Researcher: How does a binder hold a site where nonpolar side chains lie among small polar groups, charges and exposed backbone? The target is a SnoaL-like domain-containing protein from Actinomycetes, and the binder is a nanobody.

Target: MTDDAVRRVFQSVDSFDPGEFVRLLADDATLVFGNAEPMTGREAIAAGLRAFFSTIGGLRHRIVRNWQVDADIIAETEVTYRRLDGKDVSVVAVSIWRTRDDGLITDYRIFVDLAPVYIV

Starting binder: QVQLVESGGGLVQPGGSLRLSCAASGFTFSTSLMTWVRQAPGKGPEWIAVILLGSSRTRTDSTKGRFTISRDNAKNTLYLQMTSLKPEDTALYYCAKLVYQGPGQFKEYRGPGTQVTVSS

Predicted complex (target, then binder):
Amino acid sequence: MTDDAVRRVFQSVDSFDPGEFVRLLADDATLVFGNAEPMTGREAIAAGLRAFFSTIGGLRHRIVRNWQVDADIIAETEVTYRRLDGKDVSVVAVSIWRTRDDGLITDYRIFVDLAPVYIV
Amino acid sequence: QVQLVESGGGLVQPGGSLRLSCAASGFTFSTSLMTWVRQAPGKGPEWIAVILLGSSRTRTDSTKGRFTISRDNAKNTLYLQMTSLKPEDTALYYCAKLVYQGPGQFKEYRGPGTQVTVSS
Repeated sequence: MTDDAVRRVFQSVDSFDPGEFVRLLADDATLVFGNAEPMTGREAIAAGLRAFFSTIGGLRHRIVRNWQVDADIIAETEVTYRRLDGKDVSVVAVSIWRTRDDGLITDYRIFVDLAPVYIV
Repeated sequence: QVQLVESGGGLVQPGGSLRLSCAASGFTFSTSLMTWVRQAPGKGPEWIAVILLGSSRTRTDSTKGRFTISRDNAKNTLYLQMTSLKPEDTALYYCAKLVYQGPGQFKEYRGPGTQVTVSS
């Protein structure tokens, strides 16, 4: 069920362990975080996610709604971040990913404005 | 202008301790993300600890538990407490300010660095 697949993805991100997330990806998957240059491959993606996690104290996704269009899954979320100053902030985000026939994710894109996490 | 001046480096025997200091000026220190980076001879830059508001974390398992990052916002000073120093810790240590540029993207401003040499 699409809801279970979406829940599994965000549970892996919310674990705060990049290794859990990249297990869901194809070996040559790409990830685009906002307007940053694409990261390609599990190692690059895990390293990028680890660097990102080092700038926050934690995160938690709440799934607002989701869709599936062919192989693409689109998820609207509210994400609560723990800032490094100890405060929590919530932002809206959209994640879009493509699933291969074997269930692995090949393309993952995150549309989000994280300024509230870093700017006081 | 961002100004960062590291101090506290020097020659120390294996097993010794050092505390590095980084004096910051020209920006609002208390709301800025800060980190320590080291550059050993013949190697690329290596993250030691990523921005922590009252907590510490290392970028590599080899320094986990031995190095502690802290900050004093009243003095505009970032610290790196190093213990149980090993010859492999010999490097130029930089203090850096990180400026949010977008999800997963930071501009880095470094000081000139302070040399730590661990040798008998």

Modeller: It has to cover the nonpolar surface without burying polar groups that lack partners. Every structure and binding outcome here is a computed prediction, not a measurement. Numbering is sequential along each chain, with no antibody scheme.

In the starting binder's CDR3, Y100 lies against target L114, A115 and Y118 and hydrogen bonds to the L114 backbone. Binder P103 covers target F33, G34, V112 and L114, Q105 meets target A36, and F106 rests on target T55 and Y118. From CDR1 and CDR2, T31, V50 and L53 touch target V120, S54 and D85, respectively.

Researcher: What happens with R to K at position 57, Y to F at position 100, G to R at position 104 and F to W at position 106?

Modeller: Predicted binding is greatly reduced, so the starting design remains the running best. Binder Y100 and F106 normally share target Y118, while G104 grazes target F33 and R57 has no stable partner. The variant cannot be placed reliably. Removing the tyrosine hydroxyl may cost the backbone hydrogen bond, but no substitution is isolated.

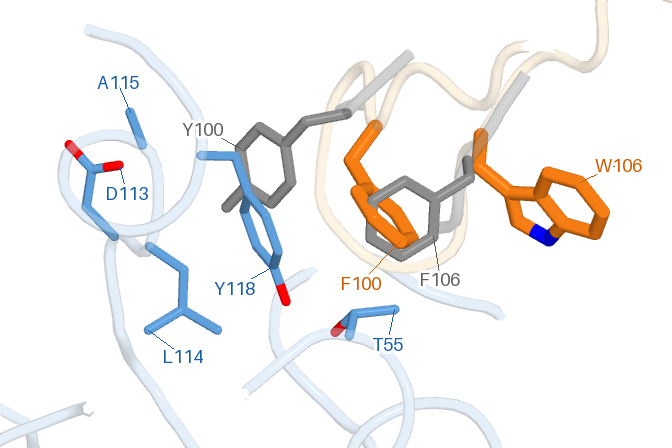
Y to F at position 100 and F to W at position 106, overlaid on the earlier pose, with old side chains gray, new ones orange and target residues, including T55, L114 and Y118, blue. Throughout, dashed lines are the polar contacts of just the one model drawn; the text follows the consensus of the predictions, so the two can differ.

Researcher: And I to L at position 51, in CDR2?

Modeller: That is a large predicted loss. Binder I51 only brushes target L84, yet its isomer leaves no dependable binding arrangement. The contacts do not explain this.

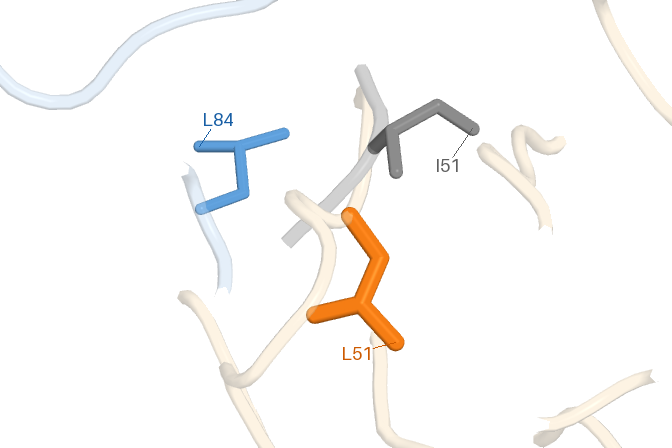
I to L at position 51, overlaid on the earlier pose beside target L84.

Researcher: What about Y to L at position 100?

Modeller: The variant is a much poorer predicted binder, with no trustworthy pose. Leucine remains nonpolar, but probably cannot replace both the ring's packing against target L114, A115 and Y118 and the backbone hydrogen bond.

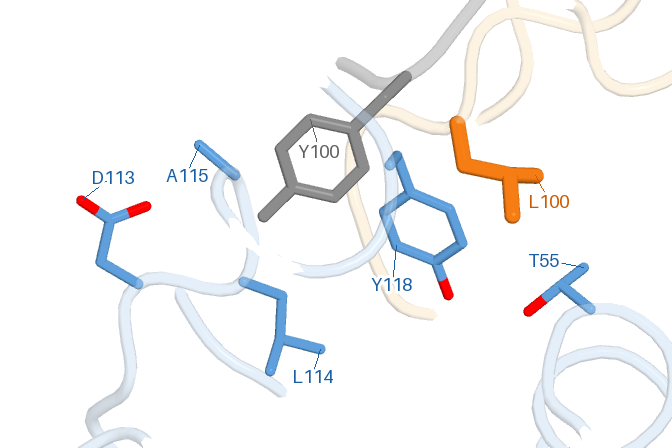
Y to L at position 100, overlaid on the earlier pose near target L114, A115 and Y118.

Researcher: Consider T to N at position 31, L to W at position 52, L to G at position 53 and G to E at position 54.

Modeller: Predicted binding is improved, and all four carry into the new running best. Binder L52 has no lasting contact, whereas W52 reaches target R83, L84 and Y118. Binder N31 keeps the contact with target V120, G53 gives up target D85, and position 54 stays unengaged. Binder S55 now packs against target L84 and hydrogen bonds to its backbone, while R57 reaches target F16. The broad indole plausibly bridges separate parts of the site, though the credit belongs to the whole set.

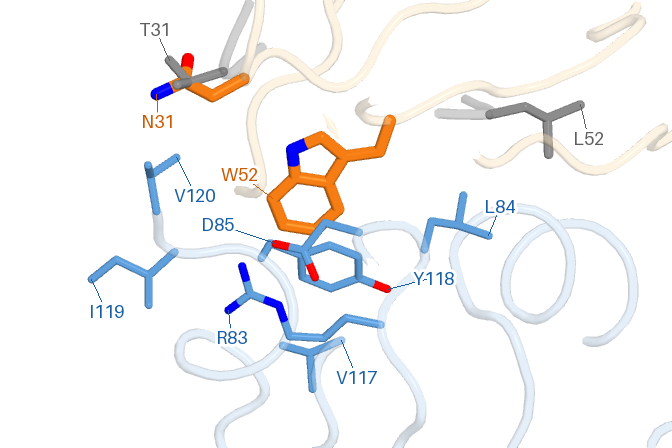
L to W at position 52 and T to N at position 31 near target R83, L84, Y118 and V120, with the old binder overlaid on the new pose.

Researcher: What does L to M at position 33, in CDR1, do?

Modeller: It gives a predicted gain and joins the running best. Binder L33 merely skims target L84 and Y118, while M33 settles against target T55 and Y118. The longer, unbranched chain probably reaches surface that leucine cannot.

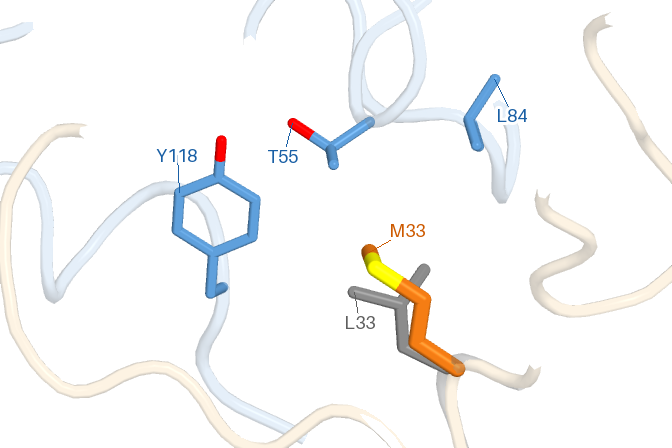
L to M at position 33, with target T55, L84 and Y118.

Researcher: And K to R at position 107?

Modeller: Predicted binding is essentially unchanged, so lysine stays. Neither side chain holds a contact with the target from this CDR3 position, and the charge is conserved.

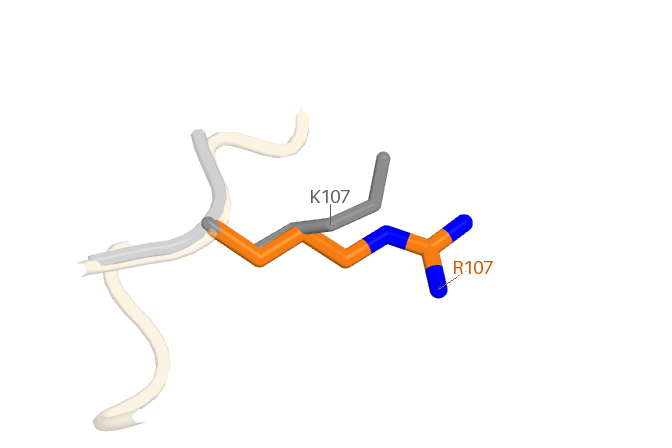
K to R at position 107, with no target residue near enough to draw.

Researcher: How does F to W at position 106 fare alone?

Modeller: Predicted binding is about level, and phenylalanine is retained. Either ring lies against target T55 and Y118, so the larger one finds no new partner. The variant also lacks a hydrogen bond that binder Y100 makes to the target A115 backbone in the running best.

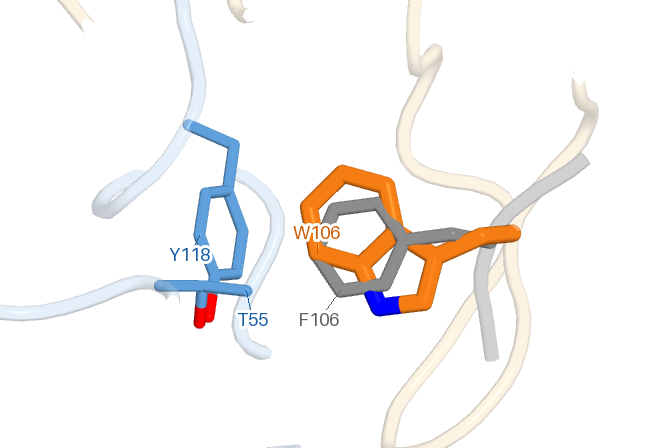
F to W at position 106, with target T55 and Y118.

Researcher: What about V to T at position 50, W to T at position 52, R to E at position 57 and R to E at position 59?

Modeller: Together they cause a large predicted loss, with no reliable placement. In the running best, V50 meets target S54 and W52 spans target R83, L84 and Y118. Binder R57 contacts target F16, S54 and L84 and hydrogen bonds to the F53 backbone, while binder R59 meets target A51 and S54. Removing the indole, adding polarity or reversing the charges could each contribute.

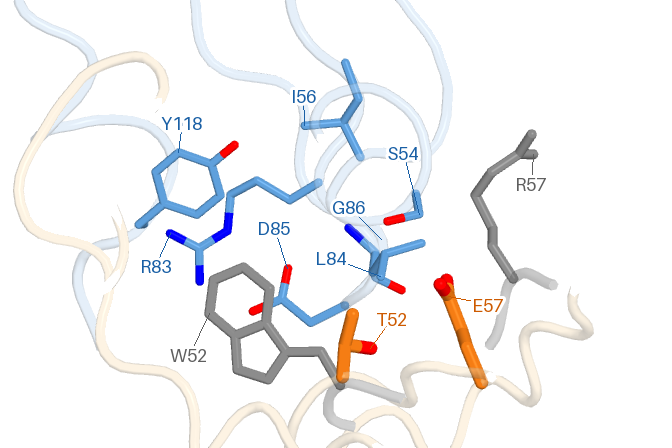
W to T at position 52 and R to E at position 57, overlaid on the earlier pose near target S54, R83, L84 and Y118.

Researcher: And R to Y at position 57?

Modeller: Predicted binding is sharply reduced, and the pose becomes uncertain. A rigid ring may be unable to follow arginine's path along target F16, S54 and L84 or bond to the F53 backbone.

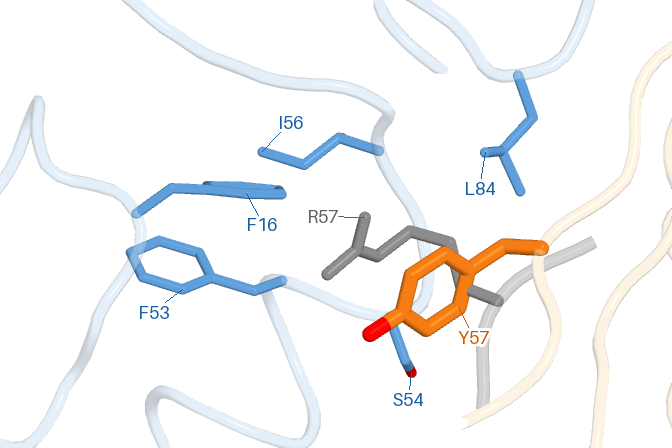
R to Y at position 57, with target F16, F53, S54 and L84.

Researcher: What comes of V to L at position 50?

Modeller: It is a poorer predicted binder, so valine stays. Binder V50 sits against target S54, whereas L50 only grazes target S54, T55 and L84. Binder W47 gains target S54 and W52 gains target D85, but R57 loses target F16 and R59 loses target A51. The extra bulk seems to shift the surrounding fit.

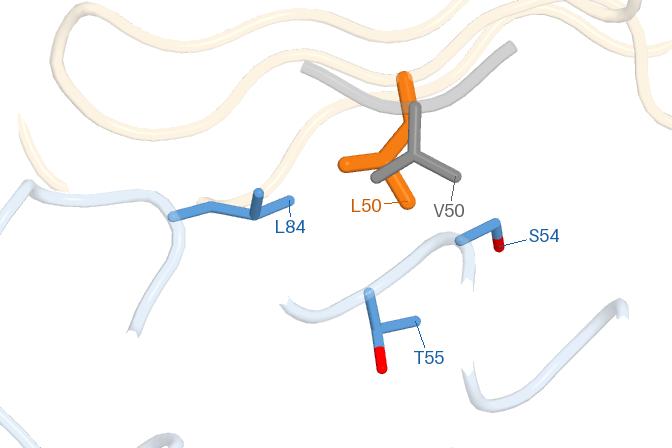
V to L at position 50, with target S54, T55 and L84.

Researcher: Take W to F at position 52, E to G at position 54, S to G at position 55 and G to L at position 104.

Modeller: The predicted loss is large, and no credible pose emerges. The set shrinks the ring touching target R83, L84 and Y118 and removes the serine bonded to target L84. Binder E54 and G104 have little or no contact to lose. The smaller ring is a plausible cause, but is not isolated.

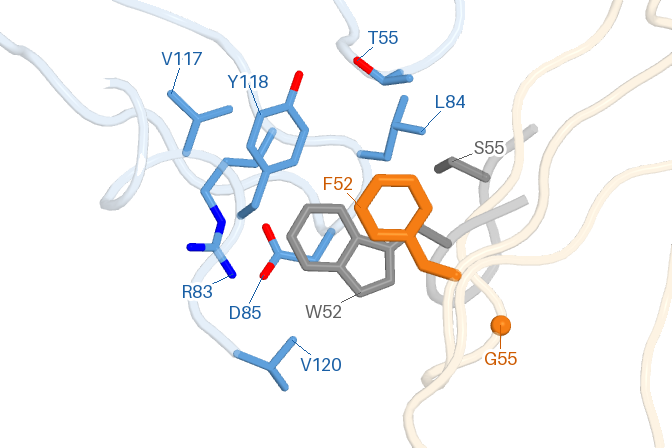
W to F at position 52 and S to G at position 55, with target R83, L84 and Y118.

Researcher: And S to G at position 55 by itself?

Modeller: This is a better predicted binder and becomes the running best. Serine's packing and backbone hydrogen bond with target L84 disappear, and glycine makes no lasting contact, but binder V50 now packs against that leucine. Glycine's backbone freedom may let CDR2 settle more favorably. This substitution alone therefore does not account for the preceding loss.

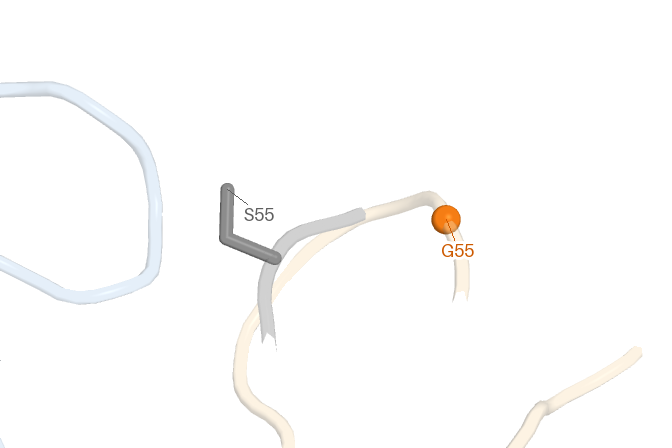
S to G at position 55, with the old binder overlaid on the new pose and no target residue near enough to draw.

Researcher: What about F to Y at position 106?

Modeller: Predicted binding is greatly reduced, with no dependable pose. Phenylalanine and tryptophan both fit against target T55 and Y118, so size alone is an unlikely cause. The added hydroxyl may clash or be buried without a partner.

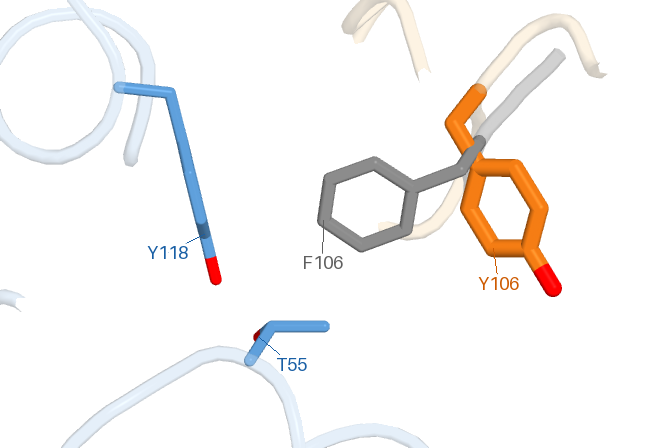
F to Y at position 106, overlaid on the earlier pose beside target T55 and Y118.

Researcher: How does Y to N at position 100 fare?

Modeller: It brings a large predicted loss and an unresolved placement. Binder Y100 bonds to the backbones of target L114 and A115 while packing against both and Y118. Asparagine can hydrogen bond but, like leucine, probably lacks the necessary reach and ring surface.

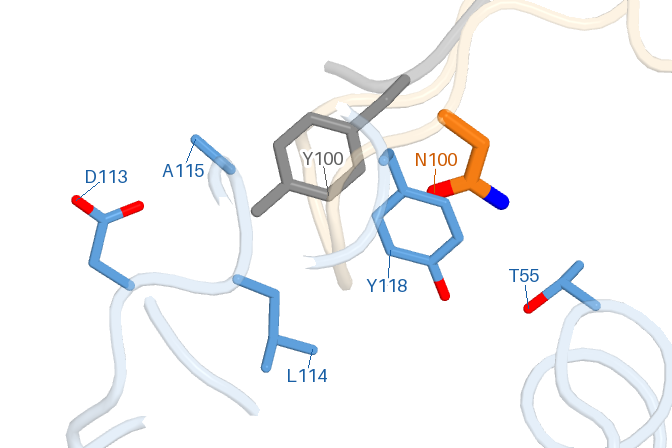
Y to N at position 100, overlaid on the earlier pose near target L114, A115 and Y118.

Researcher: And W to E at position 52?

Modeller: The variant is a far poorer predicted binder and cannot be positioned confidently. Glutamate could in principle pair with target R83, but target L84 and Y118 probably need the broad cover that tryptophan supplies.

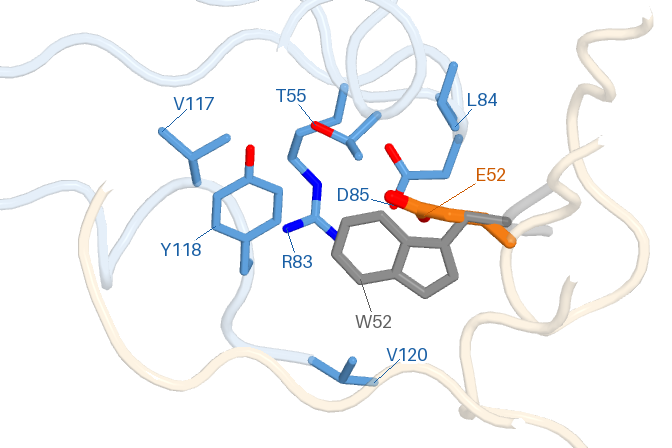
W to E at position 52, with target R83, L84, D85 and Y118.

Researcher: What does R to F at position 59 do?

Modeller: Predicted binding is much reduced, leaving no reliable pose. In the current running best, R59 only brushes target R50 and S54, so the contacts do not explain a loss this large.

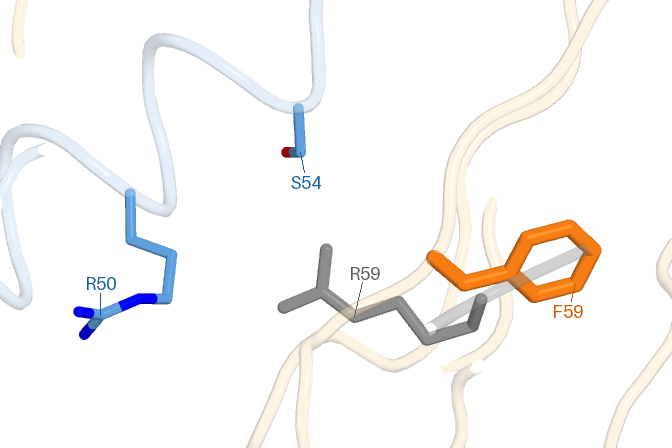
R to F at position 59, overlaid on the earlier pose near target R50 and S54.

Researcher: What about V to M at position 50?

Modeller: A large predicted loss follows, without a convincing pose. Binder V50 now nestles against target S54, T55 and L84. As with leucine, a longer side chain may crowd that space.

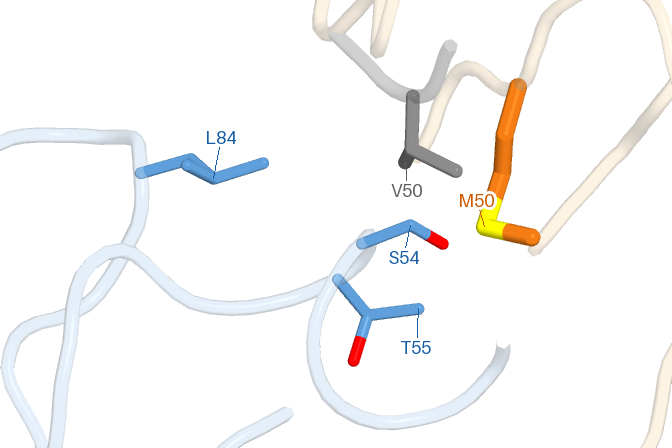
V to M at position 50, with target S54, T55 and L84.

Researcher: And R to Y at position 57, with binder G55 now in place?

Modeller: Predicted binding is again sharply reduced, and placement is uncertain. Here R57 packs only against target L84, so losing its earlier backbone hydrogen bond cannot explain both results. Its flexibility or charge may matter more.

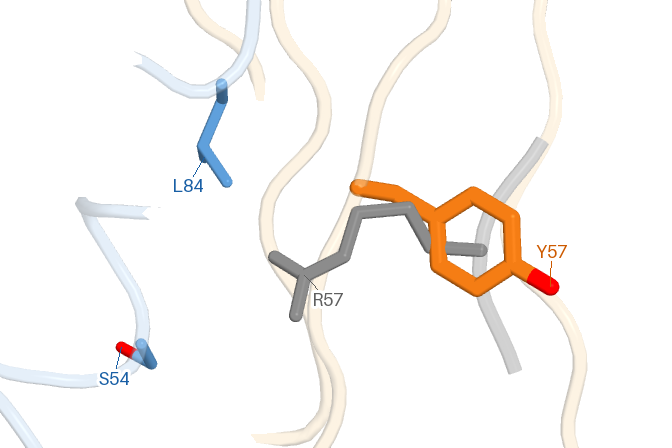
R to Y at position 57, overlaid on the earlier pose near target S54 and L84.

Researcher: What happens with N to L at position 31, V to D at position 50, G to K at position 53 and F to V at position 106?

Modeller: This is a much poorer predicted binder, with no trustworthy pose. In the running best, N31 meets target V120 and G53 skims target D85. Aspartate would put a charge into valine's close contact with target S54, T55 and L84, while binder V106 offers target T55 and Y118 no ring. Either could hurt, but the four effects cannot be separated.

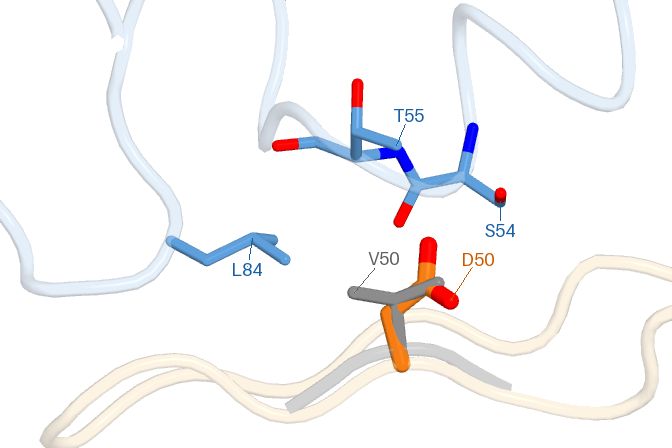
V to D at position 50, overlaid on the earlier pose near target S54, T55 and L84.

Researcher: Which design is best overall?

Modeller: The one carrying N31, M33, W52, G53, E54 and G55. It is a far better predicted binder than the start, with a confidently modelled interface.

Final binder: QVQLVESGGGLVQPGGSLRLSCAASGFTFSNSMMTWVRQAPGKGPEWIAVIWGEGSRTRTDSTKGRFTISRDNAKNTLYLQMTSLKPEDTALYYCAKLVYQGPGQFKEYRGPGTQVTVSS

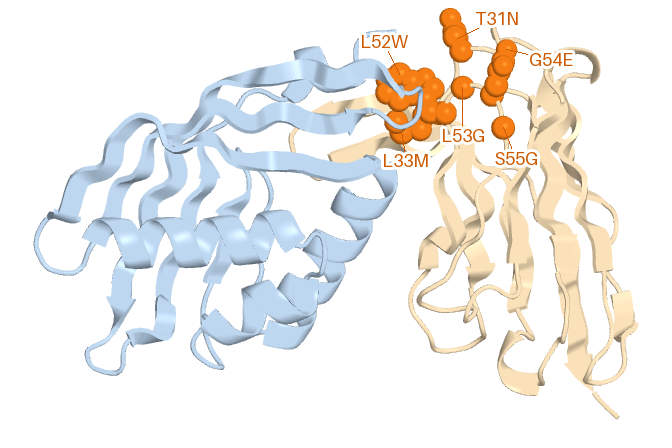
The whole final complex, with the target pale blue, the binder pale orange and side chains that differ from the start as orange spheres.

Researcher: What does this target want from a binder?

Modeller: The predictions favor surrounding target Y118 with aromatic and nonpolar side chains. On the binder, that means flexible methionine at 33, broad tryptophan at 52, tyrosine at 100 that also bonds to target backbone, and phenylalanine or tryptophan at 106. Around target L84, they favor compact valine at 50 and arginine at 57, with glycine at 55 in the adjoining loop. Binder N31, P103 and Q105 extend the interface, as does framework W47 against target T55, though none is varied alone.

They disfavor longer side chains at 50, small or charged replacements for the interface rings, tyrosine at 57 or 106, phenylalanine at 59 and leucine at 51. Even lightly touching positions can matter greatly to predicted binding.